Side-chain substitutions in a minibinder against an almond Copia-like protein

The target came from the retrotransposon Copia-like N-terminal domain-containing protein of Prunus dulcis: MGDSFGTFKVEPSSPYYINNSDHPGLVIVPKPLNGDNYATWRRFMTVSLNAKNKLGFVDGTLKKPSLESNRDEHEVWMCCNDMVFSWIVNMLDPEINDSVIYCTTAHAIWEDLRE

The starting design was a 77-residue minibinder: HRRRRRGDTAEDVLARRIIRLAMLKLAYDLAQRFPGKTPQIYRAYYRFRRELEESPPEDFERIIEDFLERLREILAQ

The predicted pose of the binder on its target:
Amino acid sequence: MGDSFGTFKVEPSSPYYINNSDHPGLVIVPKPLNGDNYATWRRFMTVSLNAKNKLGFVDGTLKKPSLESNRDEHEVWMCCNDMVFSWIVNMLDPEINDSVIYCTTAHAIWEDLRE
Amino acid sequence: HRRRRRGDTAEDVLARRIIRLAMLKLAYDLAQRFPGKTPQIYRAYYRFRRELEESPPEDFERIIEDFLERLREILAQ
């Protein structure tokens, strides 16, 4: 989303901006989450997400906009949430992924992985 | 009164996730290749994603085909 979305514009400084390096298969931590490395995994993920201005999607501070009152921003939010979600699931060992299969948002999966 | 949770099995939930992420990858790849089309591509992805979530598994193939057709239309412009 490096352009306008209806009447909603996405600037490069926006948390909704997706640049050339933000592909869905991105490897952003050195080792997938397993039963032994949560603290290290979370630290790398947090630094990487913050550098991409996406930390708000996982910590809950960037809320899903109302579809009724803010359709264009809601649509952009959903796409960005899916991008962040894809980065997280790409960095989970298969058994961890199985335990969070019902999580559908970046925030939900982030919170569920925390103990 | 008993009923299944939203009618989805674990297999259906996994299938939705796999399809959603595969189509997100496709949208990303096309947006990189055709940067002037980025807003249209991601709007198409959003509509696909919403319909996928709201529809039963028997509709998945049609929903994917509709999305792919929309992408072709966008790229043909």

The site centred on a target helix bearing Glu75, Met78, Cys79, Asp82, Met83 and Phe85, flanked by the Asn20–Pro24 and Asn97–Tyr102 segments. The binder addressed this mixed acidic and nonpolar surface with its second and third helices. All structures and binding outcomes described here were calculated, not measured. Each trial modified the best design so far, termed the reference.

1. Y46L replaced a third-helix tyrosine that lay against target His74, Glu75 and Met78. Predicted binding was unchanged, and the starting design remained the reference. Leucine kept the Glu75 contact and reached target Cys79, which may have compensated for the missing ring.

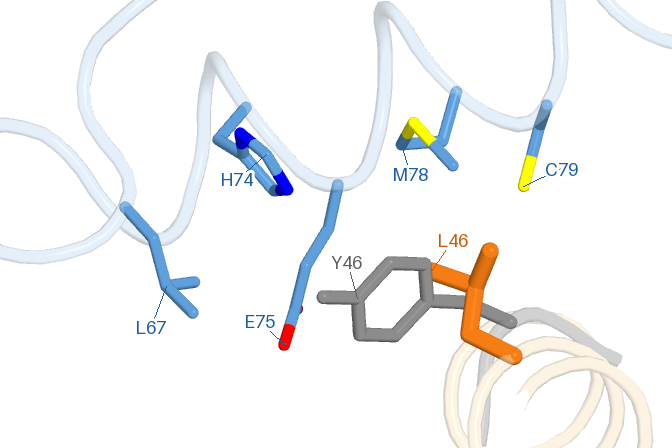
Y46L beside target His74, Glu75, Met78 and Cys79, with the old side chain gray, the new one orange and target residues blue. In every panel, a dashed line is a polar contact in that particular model; only those that persist from model to model count as bonds in the text.

2. R17M, Y28E and R50N were combined. Binder Arg17 had packed against target Phe85 and Ile101 and hydrogen-bonded to Asn97 and the Val100 backbone. Binder Tyr28 had covered target Asp22–Pro24 and bonded to the Asn20 backbone, while binder Arg50 grazed target Leu67. The variant ranked lower and could not be placed reliably. A glutamate near target Asp22 was possibly unfavorable, but its effect was not isolated.

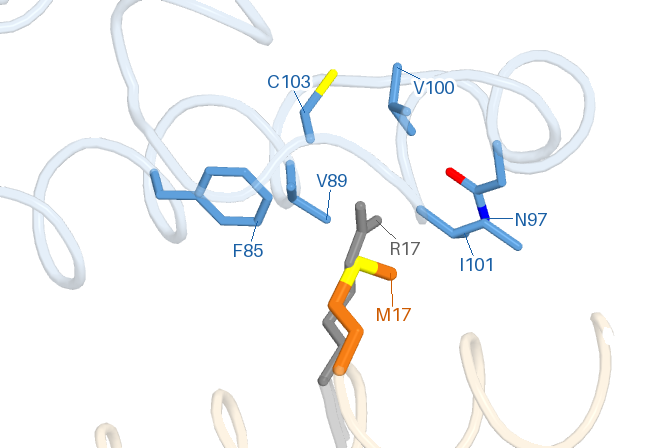
R17M with target Phe85, Asn97, Val100 and Ile101.

3. L14R altered a second-helix leucine that touched target Ile101. The substitution was expected to enhance affinity, and this design became the reference. Arginine preserved that contact and added a salt bridge to target Asp98. Its aliphatic stem apparently did the work of leucine while its charged tip recruited a new partner.

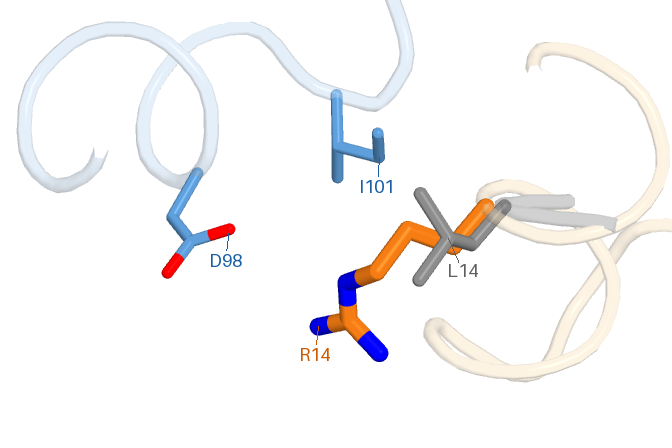
L14R with target Asp98 and Ile101.

4. R17L, L21V and Y42L changed the hydrogen-bonding arginine, a leucine against target Ser86 and a tyrosine against target Cys79. The calculation disfavored the combination. Binder Leu17 retained only target Phe85, binder Val21 had no stable partner, and binder Leu42 scarcely reached Cys79. Shortening all three side chains probably loosened the interface.

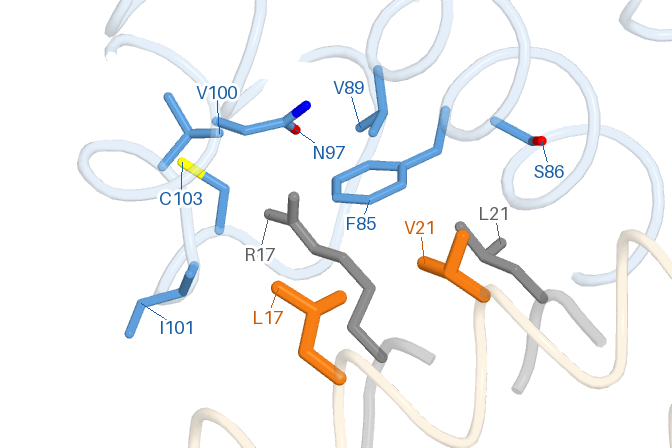
R17L and L21V with target Phe85, Ser86, Asn97 and Ile101.

5. R17M and Y42L revisited two of those positions, together with P39A at a proline that brushed target Phe5. The set was predicted to be tolerated but was not adopted. Methionine kept both target Phe85 and Ile101, while binder Leu42 met target Phe5 and binder Leu21 gained target Val89. Such packing may have offset the hydrogen bonds lost from binder positions 17 and 28.

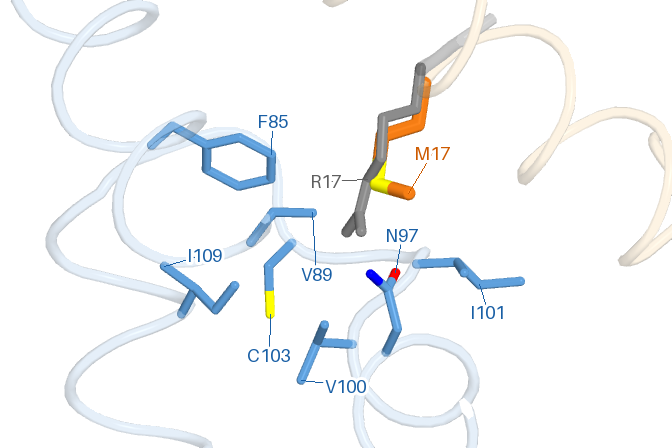
R17M with target Phe85, Val89 and Ile101.

6. Y45R and R49H changed two third-helix partners of target Asp82. The tyrosine had hydrogen-bonded to it and touched target Cys79; the arginine had formed a salt bridge and touched target Met78. Predicted binding was reduced. The positions traded roles, with Arg45 supplying the salt bridge and His49 the hydrogen bond. Lost packing, both on Cys79 and between binder Leu24 and target Met83, may explain the cost.

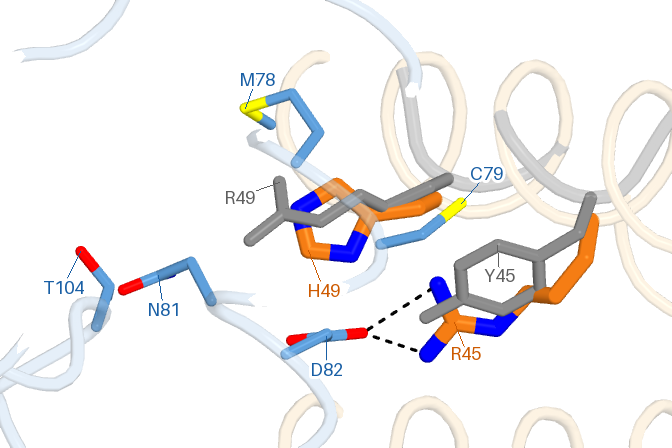
Y45R and R49H with target Met78, Cys79 and Asp82.

7. Y28V removed the ring lying over target Asp22–Pro24, and T38W enlarged a threonine that had no consistent target contact. This design ranked lower and adopted a different pose. Tryptophan took over the bond to the target Asn20 backbone and packed against Phe5, His23, Pro24 and Met83, while valine met target Pro24, Gly25 and Asn90. The new contacts apparently did not compensate for the rearrangement.

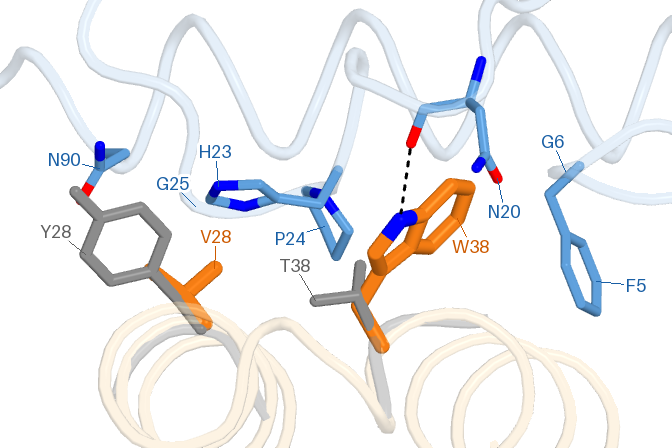
Y28V and T38W near target Phe5, Asn20, Pro24 and Asn90, with the old binder superimposed on the new pose.

8. L24K, R49E and R50K altered a leucine seated against target Pro24, Asp82 and Met83, the arginine paired with Asp82, and the arginine near target Leu67. Together they were predicted to be severely damaging, and no dependable pose emerged. Likely liabilities were a carboxylate facing Asp82 and a lysine charge in a partly nonpolar seat.

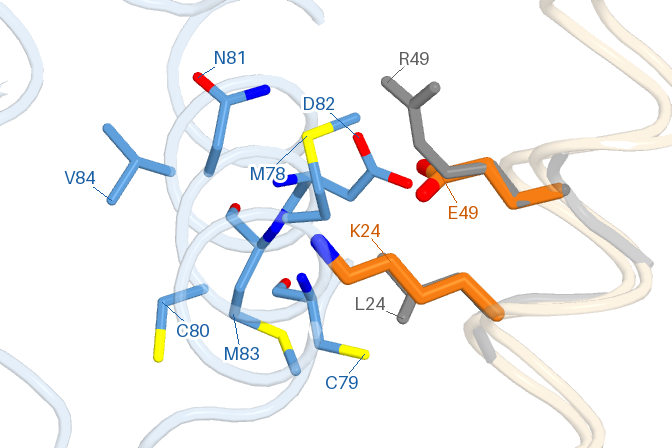
L24K and R49E near target Met78, Asp82 and Met83, with the variant superimposed on the earlier pose.

9. L24W enlarged the same leucine, K25F replaced a lysine skimming target Pro24, and Y45N shortened the tyrosine on target Cys79 and Asp82. The variant ranked far lower, and its placement was uncertain. Crowding by adjacent aromatic residues, or loss of the tyrosine's reach, could have been responsible.

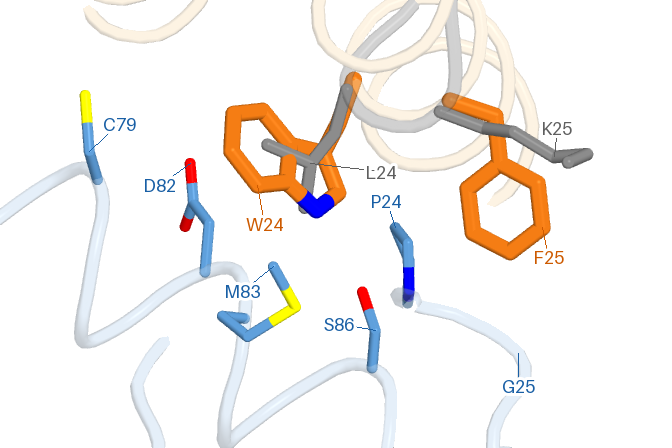
L24W and K25F with target Pro24, Asp82 and Met83.

10. R17M alone removed the guanidinium group that bonded to target Asn97 and Val100. Predicted binding was essentially unchanged, so the reference kept arginine. Methionine maintained packing on target Phe85 and Ile101, and binder Leu21 gained target Val89. A long, flexible chain thus seemed sufficient here, suggesting that the decline in trial 2 involved the other substitutions.

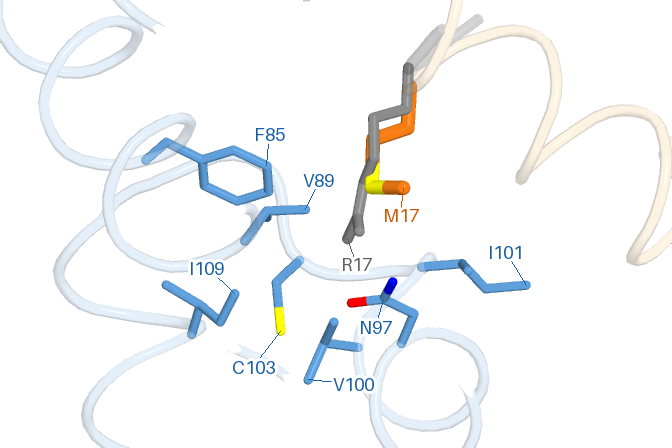
R17M with target Phe85, Val89, Asn97 and Ile101.

11. L24G, Q32G and R49K affected the leucine against target Met83, a glutamine in marginal contact with target Asn20, and the arginine bridging to target Asp82. A large reduction in affinity was expected, and the model gave no trustworthy pose. Glycine offers no side-chain packing and tends to destabilize helices, so two in the second helix were plausible causes, although the shorter lysine may have contributed.

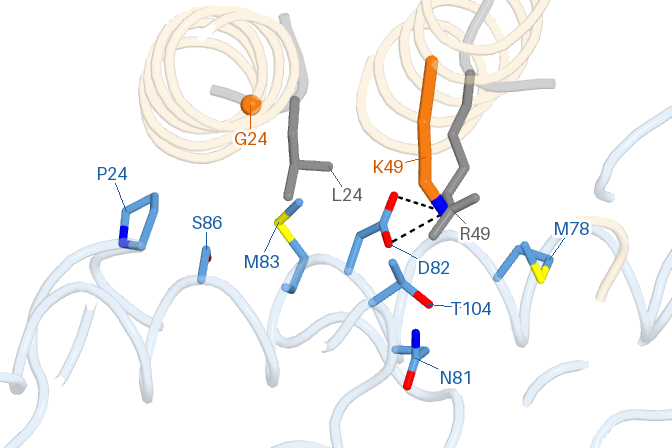
L24G and R49K with target Pro24, Met78, Asp82 and Met83.

12. R17F put an aromatic ring in place of the arginine spanning target Phe85, Asn97, Val100 and Ile101. It was disfavored by the calculation. Phenylalanine packed against target Phe85, Val89 and Ile101 without hydrogen bonds. Because methionine also lacked those bonds, the ring's bulk or rigidity was the likelier problem.

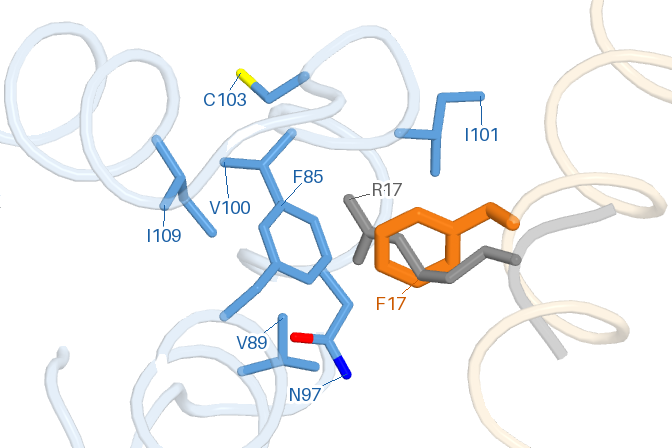
R17F with target Phe85, Val89 and Ile101.

13. D8K, Q32L and Y46Q changed a loop aspartate without a regular partner, the glutamine near target Asn20, and a tyrosine that bonded to target His74 and touched Glu75 and Met78. Predicted binding was reduced. The pose shifted, with binder Gln46 bonding to the target Phe5 backbone and binder Arg43 losing its salt bridges to target Asp72 and Glu75. These losses probably outweighed the new leucine's packing on Asn20.

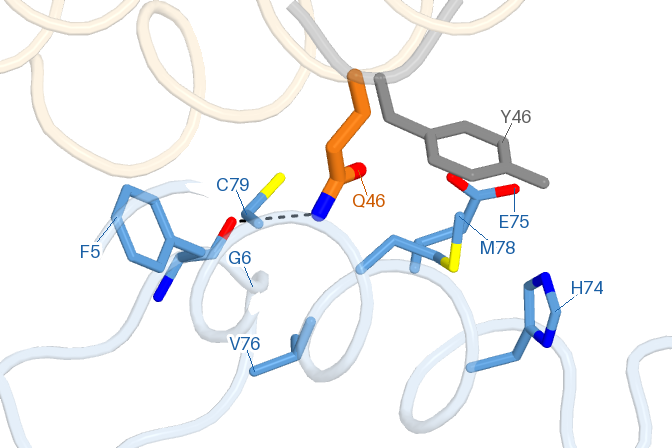
Y46Q with target Phe5, His74, Glu75 and Cys79.

14. L24F, K25N and Q32K modified the second helix, where the leucine sat against target Pro24, Asp82 and Met83 and the others lightly touched Pro24 and Asn20, respectively. The design ranked lower. Phenylalanine kept the leucine's partners, and the bond to the target Asn20 backbone passed from binder Tyr28 to Lys32. Indirect effects may have mattered: binder Tyr45 lost target Cys79, and binder Arg43 approached the like-charged target Arg71.

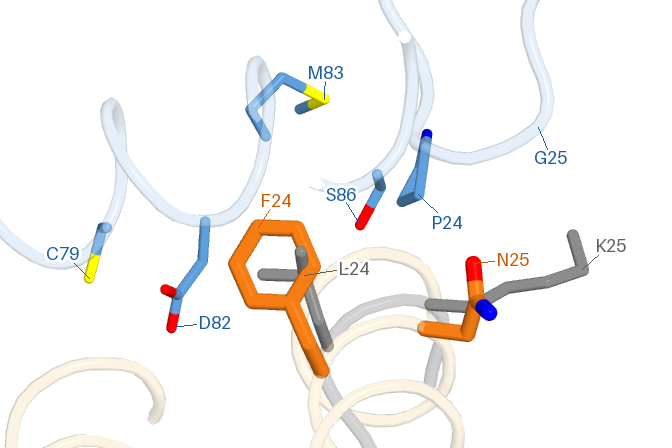
L24F and K25N with target Pro24, Asp82 and Met83.

15. R17L, now on its own, shortened the residue reaching from target Phe85 to Asn97 and Ile101. It was predicted to be damaging. Leucine touched only Phe85, losing the hydrogen bonds and also the Ile101 contact that methionine had preserved. It was probably too short, which could also account for part of the result in trial 4.

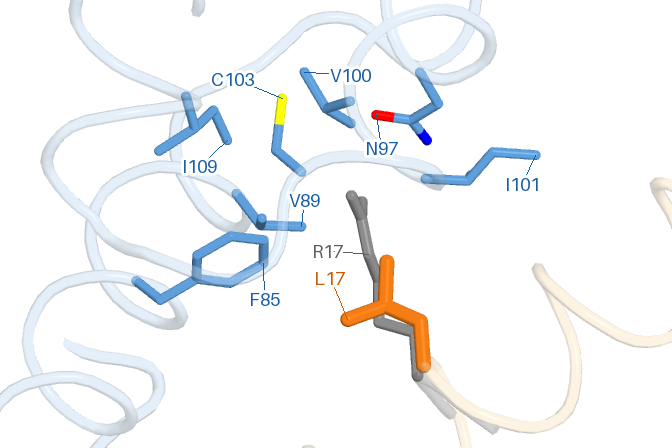
R17L with target Phe85, Asn97 and Ile101.

16. E53Q neutralized a third-helix glutamate that just reached target Thr104. The calculation showed no clear preference, and the reference stood. Glutamine made no persistent contact, consistent with a peripheral position whose charge mattered little.

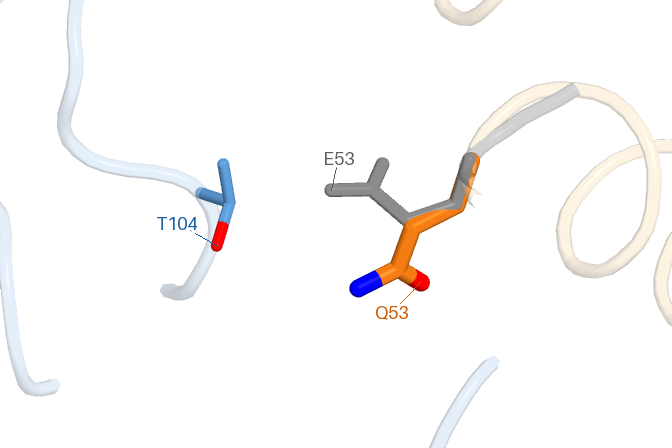
E53Q with target Thr104.

17. R14M, L24D and Y45D replaced the arginine paired with target Asp98 and two residues packed against target Asp82. The combination was strongly disfavored by the calculation and yielded no reliable complex. Two carboxylates near Asp82 would be expected to repel it, compounding the loss of packing and of the Asp98 salt bridge.

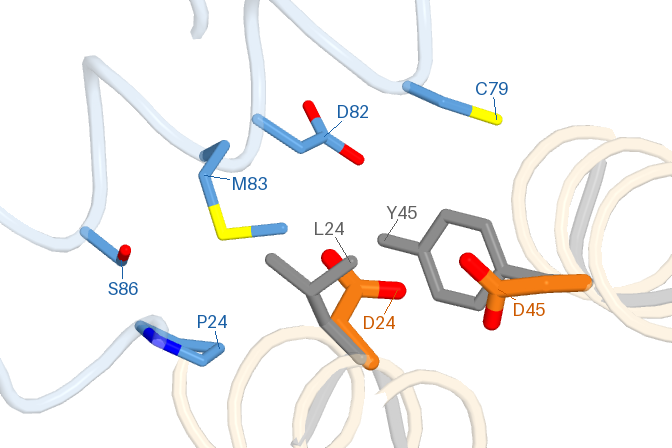
L24D and Y45D near target Cys79, Asp82 and Met83, with the variant superimposed on the earlier pose.

18. R20Y, Y28W and Y42I changed an arginine that bridged to target Asp82 and touched Phe85, the tyrosine over target Asp22–Pro24, and the tyrosine on target Cys79. Predicted binding improved, and all three entered the reference. Binder Tyr20 packed against Asp82, tryptophan reached target Ile18 and Met83, and isoleucine met target Glu75 and Val76. Better nonpolar packing plausibly outweighed the lost salt bridge and binder Arg17's release of target Val100 and Ile101, although no substitution could be credited individually.

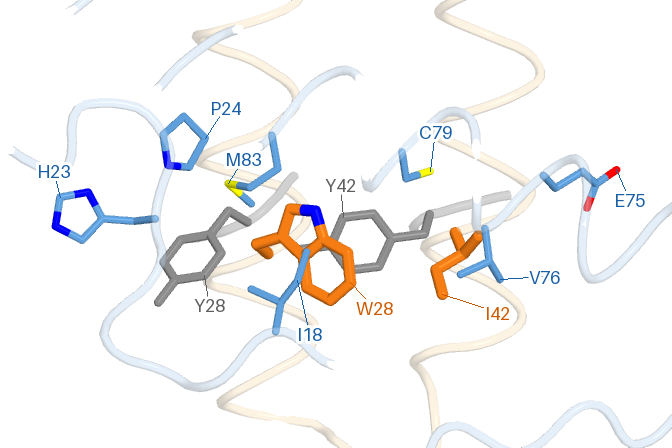
Y28W and Y42I with target Ile18, Glu75, Val76 and Met83.

19. L24V trimmed the leucine against target Pro24, Asp82 and Met83, and Q32H replaced a glutamine that now bonded to the target Asn20 backbone. The pair was predicted to be advantageous and was retained. Valine exchanged Pro24 for target Cys79, while histidine bonded to the target Ile18 backbone and packed against Asn19 and Asn20. Binder Arg17 regained target Val100 and Ile101 and bonded to the Cys103 backbone, suggesting that the two changes together seated the helix more closely.

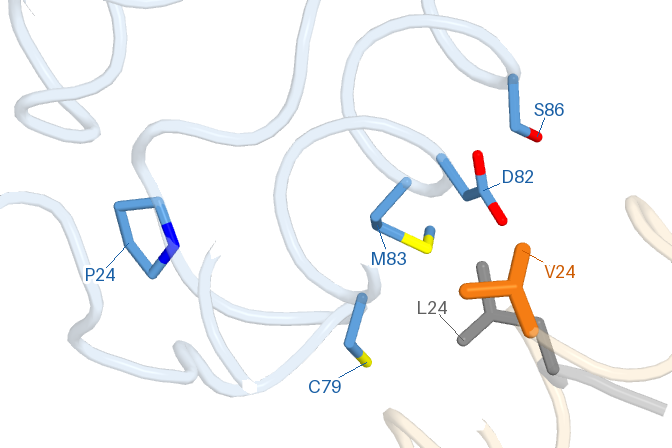
L24V with target Pro24, Cys79, Asp82 and Met83.

The best design carried L14R, R20Y, L24V, Y28W, Q32H and Y42I, had a confidently predicted interface, and ranked far higher than the start: HRRRRRGDTAEDVRARRIIYLAMVKLAWDLAHRFPGKTPQIIRAYYRFRRELEESPPEDFERIIEDFLERLREILAQ

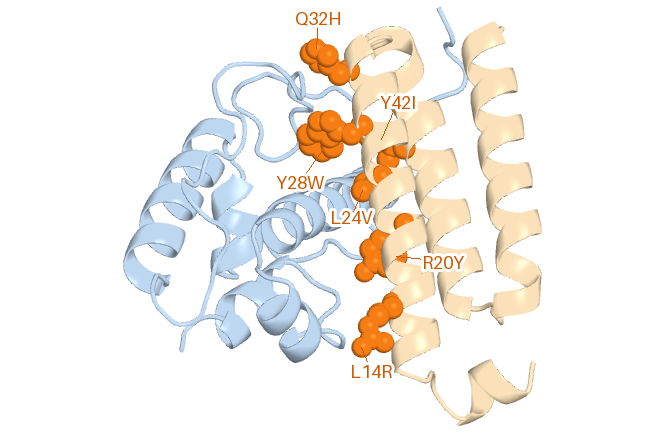
The final complex, with the target pale blue, the binder pale orange and side chains that differ from the start as orange spheres.

Overall, the predictions favored a binder that combined close nonpolar packing with partners for the target's acidic residues. At one end of the second helix, they favored arginine at position 14 to pair with target Asp98, the only gain traced to a single substitution. Position 17 called for a long, flexible chain across target Phe85 and Ile101: arginine or methionine, rather than leucine or phenylalanine. Farther along, the preferred combination had a modest aliphatic residue at 24, tryptophan at 28 and histidine at 32. In the final model, that tryptophan lay among target Ile18, Lys54, Cys80, Met83 and Trp87.

On the third helix, the favored design used binder Tyr45 and Arg49 to engage target Asp82, binder Arg43 to pair with target Asp72 and Glu75, and binder Ile42 and Tyr46 to pack along the same target helix. The calculations argued against acidic residues facing Asp82, against replacing binder Tyr45 or Arg49, and against charged, aromatic or glycine residues at binder position 24, although each of these cautions rested on substitutions made in combination.